Designing a nanobody against holo-[acyl-carrier-protein] synthase

The target is holo-[acyl-carrier-protein] synthase from Anaerolineae, an enzyme that attaches the phosphopantetheine arm to acyl carrier protein. The site is mostly helical, with a stretch of strand and a few loop residues, and it mixes aromatic side chains with charged ones. The binder is a nanobody of 114 residues.

Target sequence: MVLGVGIDIVEIKEIADSIQNEAFLRRVFTHAELKAVERYRNKAEHLAGKFAAKEAFMKAIGAGIQQEVWFTQIEVLSDESGKPHIHASGEAEKRMKETNAAQIHVSISHAGDVAVAVVILDR

Starting nanobody: QVQLVESGGGLVQAGGSLRLSCAASGSISRVYMAGWYRQAPGKQRELVAAILSNGIIDYADSVKGRFTLSRDNAKNTVYLQMNSLKPEDTAVYYCNVAAGGNYWGQGTQVTVSS

Nothing here is measured: every structure and every effect on binding is a prediction. Residues are numbered sequentially along each chain, not by an antibody scheme.

At the start, the binder's CDR1 loop reaches target residues including D8, E14, F24 and F51. CDR2 lies against the target's R27, E55, M58 and the stretch from Q66 to F71, while CDR3 sits by its S18 and N21. Each step makes one mutation in the running best, and only an improvement is carried forward.

1. N54D changes a CDR2 asparagine that rests against target M58 and F71 and hydrogen-bonds to the backbone of Q66 and V69. Against the running best, predicted binding is far weaker. Aspartate keeps the packing but trades those bonds for one to the F71 backbone. The site probably favors the amide's hydrogen-bond donor, which a charged carboxylate lacks.

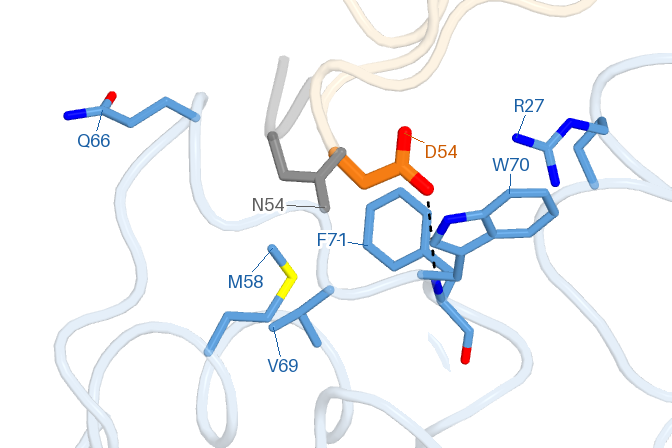
N54D near target M58, Q66, V69 and F71, with the old side chain in gray, the new one in orange and target residues in blue. Dashes in these pictures mark polar contacts in a single prediction; some don't hold up in repeat predictions, and the text doesn't count them.

2. G100R replaces a CDR3 glycine that only grazes target E14, D17 and S18. With this mutation, predicted affinity holds about level, so glycine stays. Arginine forms a salt bridge with target E11 and leans on K13 and E14, but binder N102 lets go of target N21. The gain and loss may cancel.

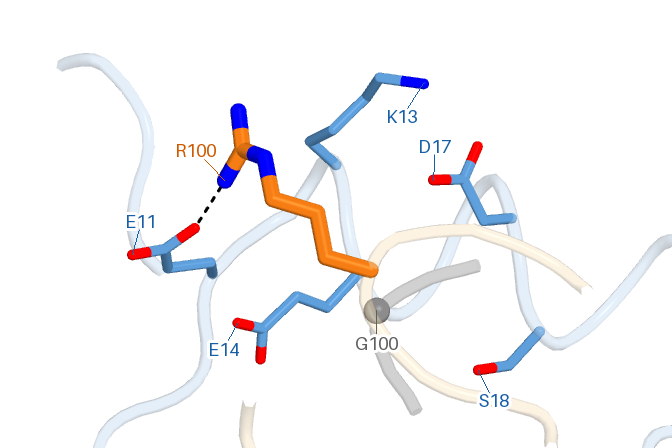
G100R beside target E11, K13, E14, D17 and S18.

3. G101R alters the next glycine, which lightly brushes target D17 and S18. The modelled interface is worse than that of the running best. Arginine scarcely reaches D17, and binder N102 again loses target N21, this time with no new salt bridge that might compensate.

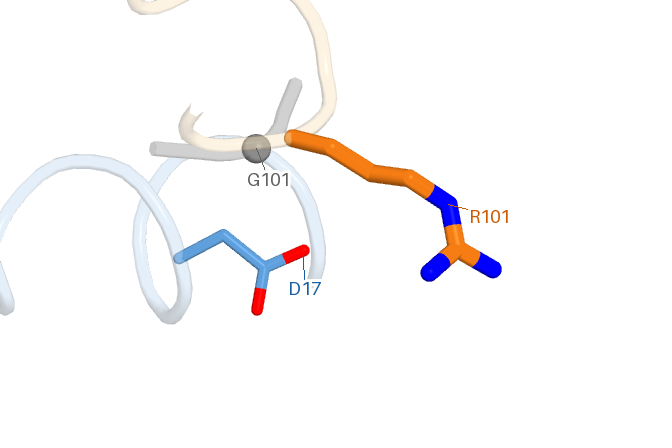
G101R next to target D17.

4. V31I enlarges a CDR1 valine that has no stable contact with the target. Once it is introduced, the nanobody is predicted to bind more tightly, and V31I joins the running best. Isoleucine makes no lasting contact either. Elsewhere, the binder's G100 backbone gains a hydrogen bond to target S18, while its I56 and A98 lose packing against Q67 and S18 respectively. These shifts do not clearly explain the gain.

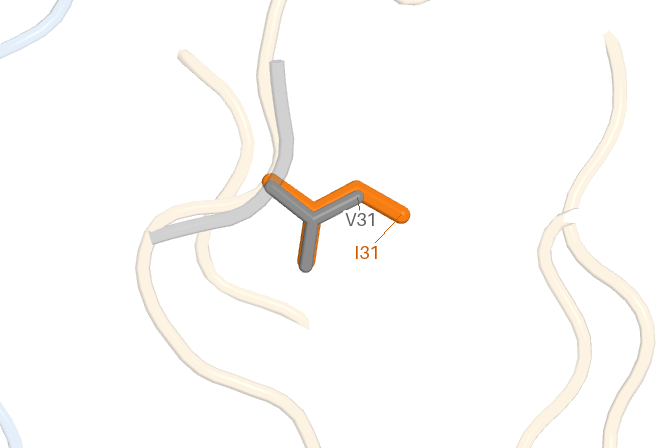
V31I, with no target residue close enough to be drawn.

5. I56K swaps a CDR2 isoleucine that lies against target E68 and W70. The resulting complex is predicted to be tighter, and the running best becomes V31I/I56K. Lysine spans target Q67, E68, V69 and W70, and binder N54 now presses against Q66. A long chain ending in a positive charge plausibly suits the surroundings of E68, although no salt bridge appears.

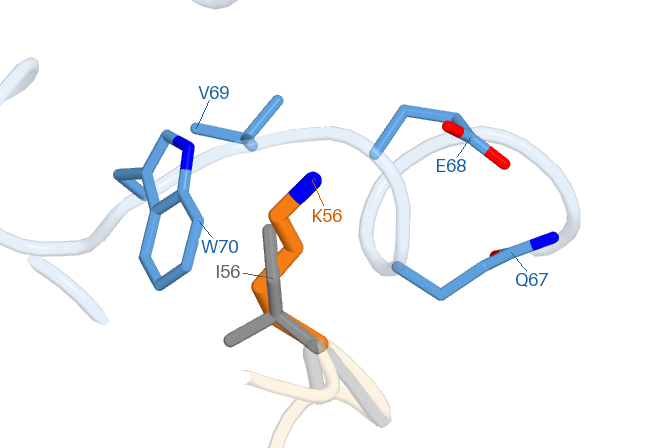
I56K alongside target Q67, E68, V69 and W70.

6. Y32S replaces a CDR1 tyrosine that touches target V10, E14, I15, F24 and F51 and hydrogen-bonds to E14. In the model, the variant behaves as a severely compromised binder. Serine still bonds to E14 but packs only against F24, and binder S29 and G100 lose their hydrogen bonds to the target. A hydroxyl apparently cannot stand in for the ring.

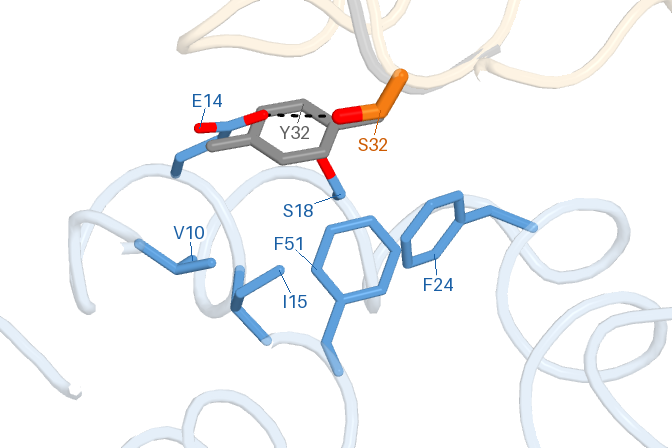
Y32S among target V10, E14, I15, F24 and F51.

7. Y32T puts threonine in place of the same tyrosine, between target E14 and the hydrophobic cluster around F24. Compared with the running best, computed binding is far weaker. Threonine reaches F24 and F51 but gives up V10, I15 and E14. It is probably too short to fill the space.

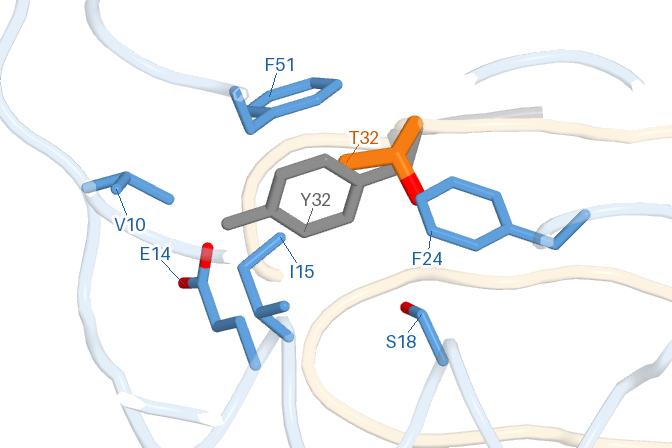
Y32T with target V10, E14, I15, F24 and F51.

8. Y32L offers that cluster a leucine instead of the tyrosine. As a result, predicted affinity decreases, though less steeply than with serine or threonine. Like threonine, leucine contacts only target F24 and F51. Its greater hydrophobic bulk may soften the loss, but of the residues tried, only tyrosine combines broad packing with the bond to E14.

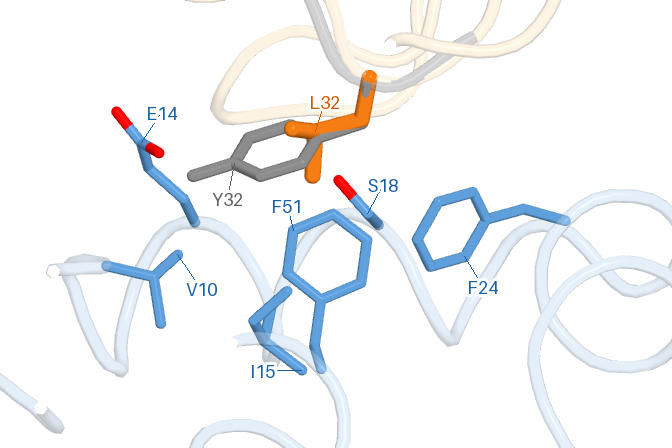
Y32L facing target V10, E14, I15, F24 and F51.

9. A98L extends a CDR3 alanine that now just skims target S18 and N21. The predicted interface is better, making V31I/I56K/A98L the running best. Leucine settles against S18, N21 and F24, while binder G100 loses its bond to S18 and binder N102 parts from N21. Added packing, including that against the F24 ring, seems to outweigh those losses.

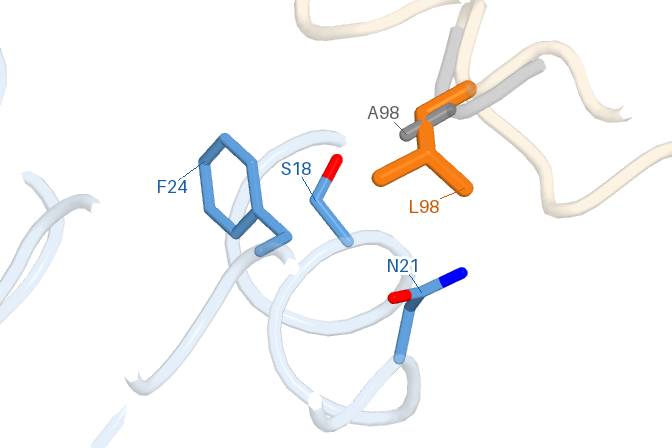
A98L beside target S18, N21 and F24.

10. R30G removes a CDR1 arginine that forms a salt bridge with target D8 but also sits near the like charge of K59. The complex is expected to be far looser than with the running best. Glycine has no steady contact, and binder S29 loses its hydrogen bond to target E14. The salt bridge is probably worth more than any repulsion costs, and glycine may also make the loop floppier.

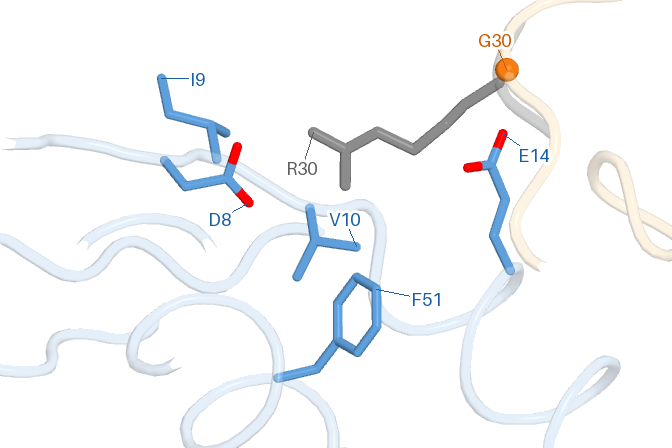
R30G near target D8, I9, V10, E14 and F51.

11. G55A adds a methyl group to a CDR2 glycine at the fringe of target Q67. The variant is modelled as roughly equivalent to the running best and is not kept. Alanine remains just as marginal, while binder D58 gains packing against target R27 and binder K56 loses it against E68. There seems to be room for the methyl but little for it to do.

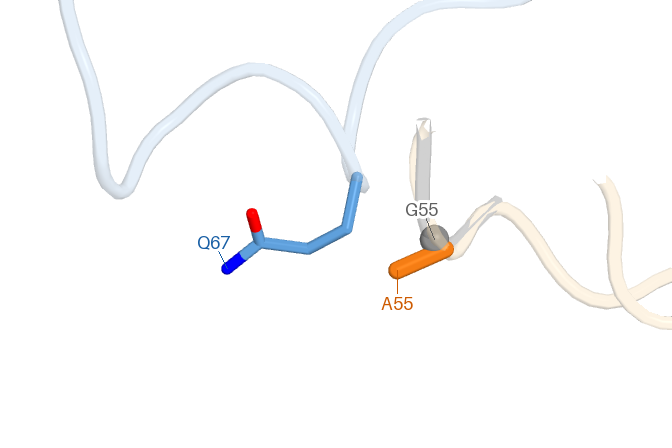
G55A next to target Q67.

12. N54Y replaces the asparagine that nestles against target M58, Q66 and F71 and bonds to the Q66 and V69 backbone. Relative to the running best, predicted binding is weaker. Tyrosine lies against E55, M58 and F71 but makes neither backbone bond. Aspartate loses the same bonds, which suggests that they matter more here than extra bulk.

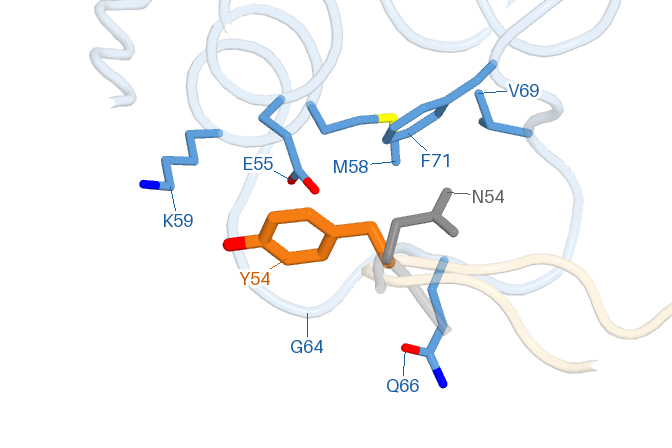
N54Y among target E55, M58, Q66, V69 and F71.

13. L52M changes a CDR2 leucine that touches target F71. Computed affinity holds roughly steady, and leucine stays. Methionine keeps F71 and adds target F24 and R27. The wider reach brings no clear benefit, perhaps because a more flexible chain costs more to hold in place.

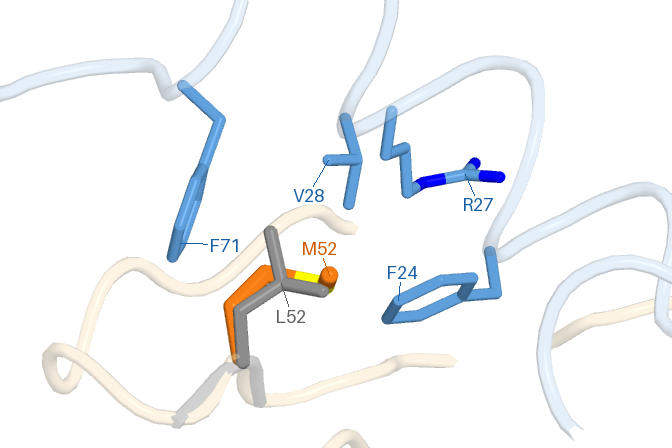
L52M with target F24, R27, V28 and F71.

14. G100D puts an acid at the CDR3 glycine, which now brushes target E14 and D17. With it in place, the nanobody is predicted to be neither a tighter nor a weaker binder, and the running best stands. Aspartate hardly meets E14, which may be why the like charges are tolerated. Binder S29 loses its bond to E14, while framework Y37 gains one to target N21.

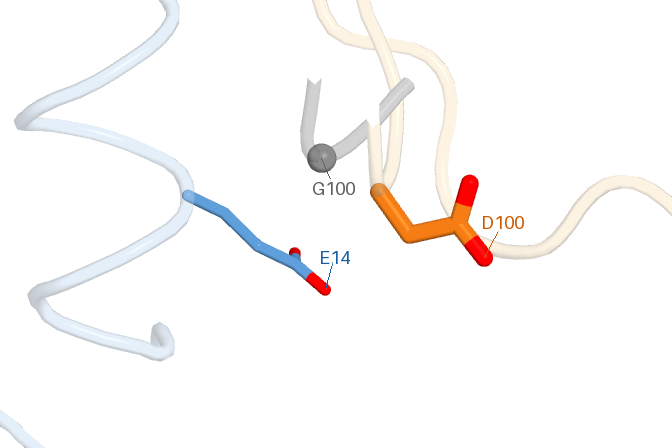
G100D beside target E14.

15. K56I restores the original isoleucine where lysine runs along target Q67, E68, V69 and W70. The computed interface is worse than that of the running best. Isoleucine touches the same residues, but the positive charge is gone and binder N54 loses its bond to the target's Q66 backbone. Lysine may therefore help both through charge and through the way CDR2 sits.

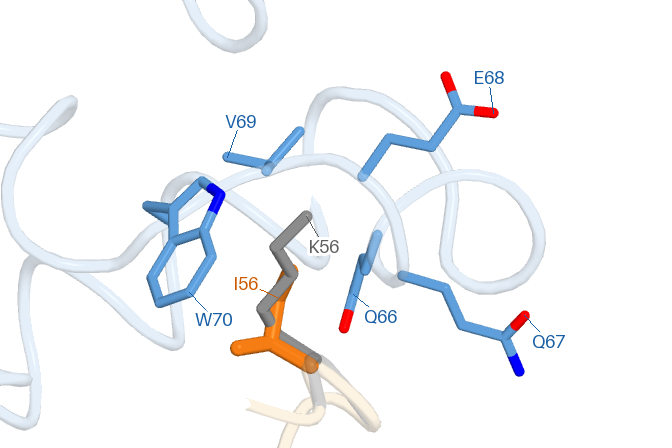
K56I alongside target Q66, Q67, E68, V69 and W70.

16. G100N tries a neutral amide at the glycine on the edge of target E14 and D17. The predicted complex is little different from the running best, so glycine remains. Asparagine makes the same glancing contacts, and binder Y37 bonds to target N21. With positive, negative and neutral replacements all faring alike, this position looks peripheral.

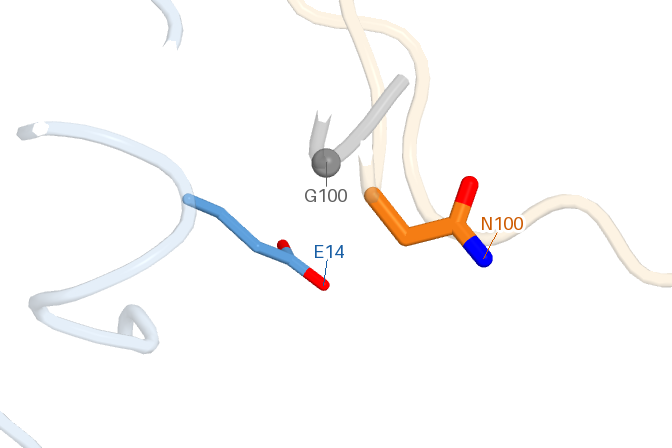
G100N near target E14.

17. S53Y replaces a CDR2 serine that hydrogen-bonds to target E55. The variant is predicted to behave as a much poorer binder. Tyrosine gives up E55, packs against target V28 and F71, and bonds to the F71 backbone. Meanwhile binder L52 and N54 both lose F71, and N54 also loses M58. The large ring appears to crowd its neighbors out of place.

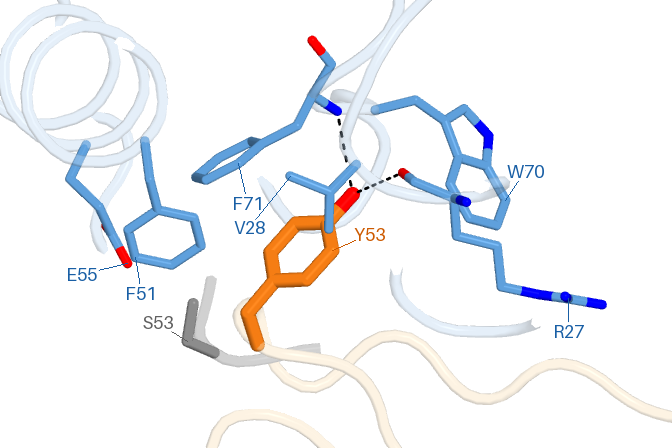
S53Y among target R27, V28, F51, E55, W70 and F71.

18. K56P puts proline in place of the lysine lying along target Q67 to W70. Set against the running best, expected binding is weaker. Proline keeps Q67, V69 and W70 but not E68, and binder N54 again loses its bond to the Q66 backbone. As with isoleucine, the missing charge and the lost bond are plausible causes.

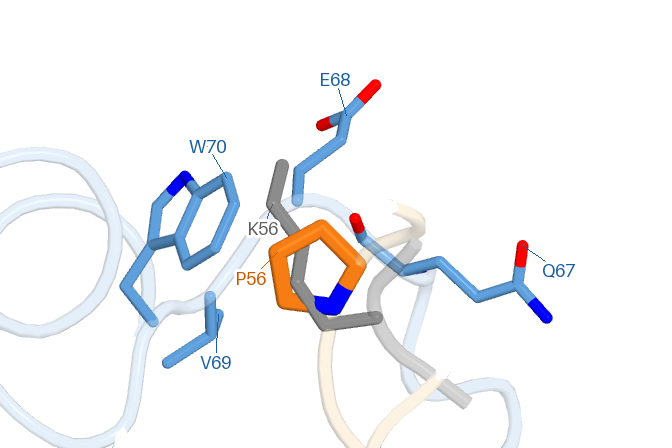
K56P with target Q67, E68, V69 and W70.

19. N96L swaps a CDR3 asparagine that hydrogen-bonds to target N21. Predicted affinity stays about the same, and the mutation is not kept. Leucine only grazes N21, but binder Y37 bonds to that residue and binder N102 bonds to the target's D17 backbone. These may make up for the lost interaction.

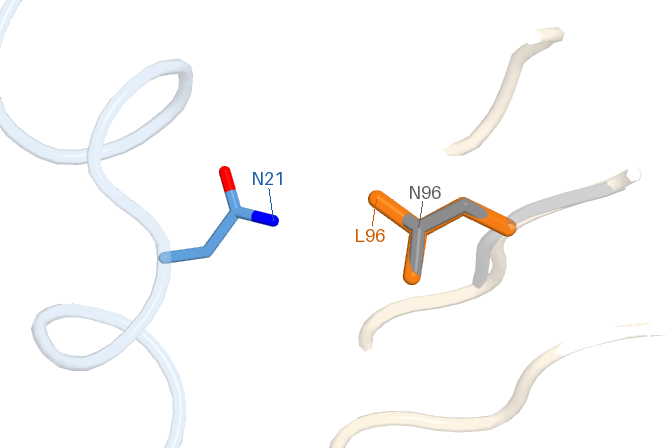
N96L next to target N21.

The best design overall is V31I/I56K/A98L. It is predicted to bind far better than the starting nanobody, and its interface is modelled with confidence.

Final nanobody: QVQLVESGGGLVQAGGSLRLSCAASGSISRIYMAGWYRQAPGKQRELVAAILSNGKIDYADSVKGRFTLSRDNAKNTVYLQMNSLKPEDTAVYYCNVLAGGNYWGQGTQVTVSS

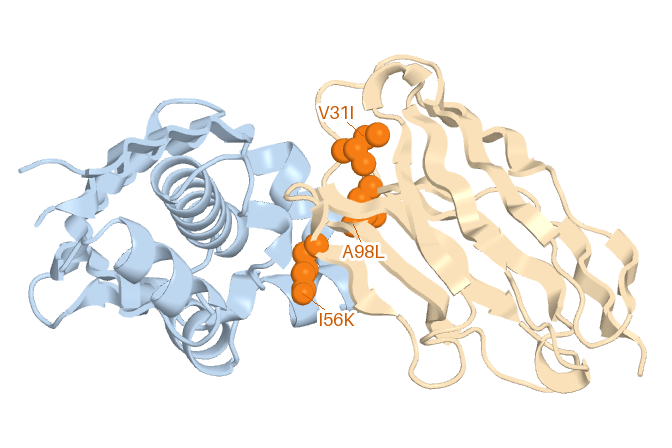
The whole final complex, with the target in pale blue, the binder in pale orange and the side chains changed by V31I/I56K/A98L as orange spheres.

The predictions favor a binder anchored through CDR1 and CDR2. In CDR1, that means a tyrosine at 32, whose ring covers the target's V10, I15, F24 and F51 while it bonds to E14, and an arginine at 30 to pair with target D8. In CDR2, they favor a small serine at 53 for target E55, an asparagine at 54 for the Q66 and V69 backbone, and a long, positive lysine at 56 beside E68. Binder M33 on target A23 and F24, and binder D58 paired with target R27, also belong to the interface, though neither is tested by mutation.

Around that core, the predictions prefer leucine to alanine at binder position 98, where it reaches target F24, and isoleucine to valine at 31, for reasons the contacts leave open. Positions 52, 55, 96 and 100 tolerate the replacements tried without benefiting. The changes to avoid, by these predictions, are shrinking Y32, stripping the side chain from R30, placing a bulky ring at 53, trading the amide at 54 for an acid or a ring, replacing K56 with isoleucine or proline, and putting arginine at 101.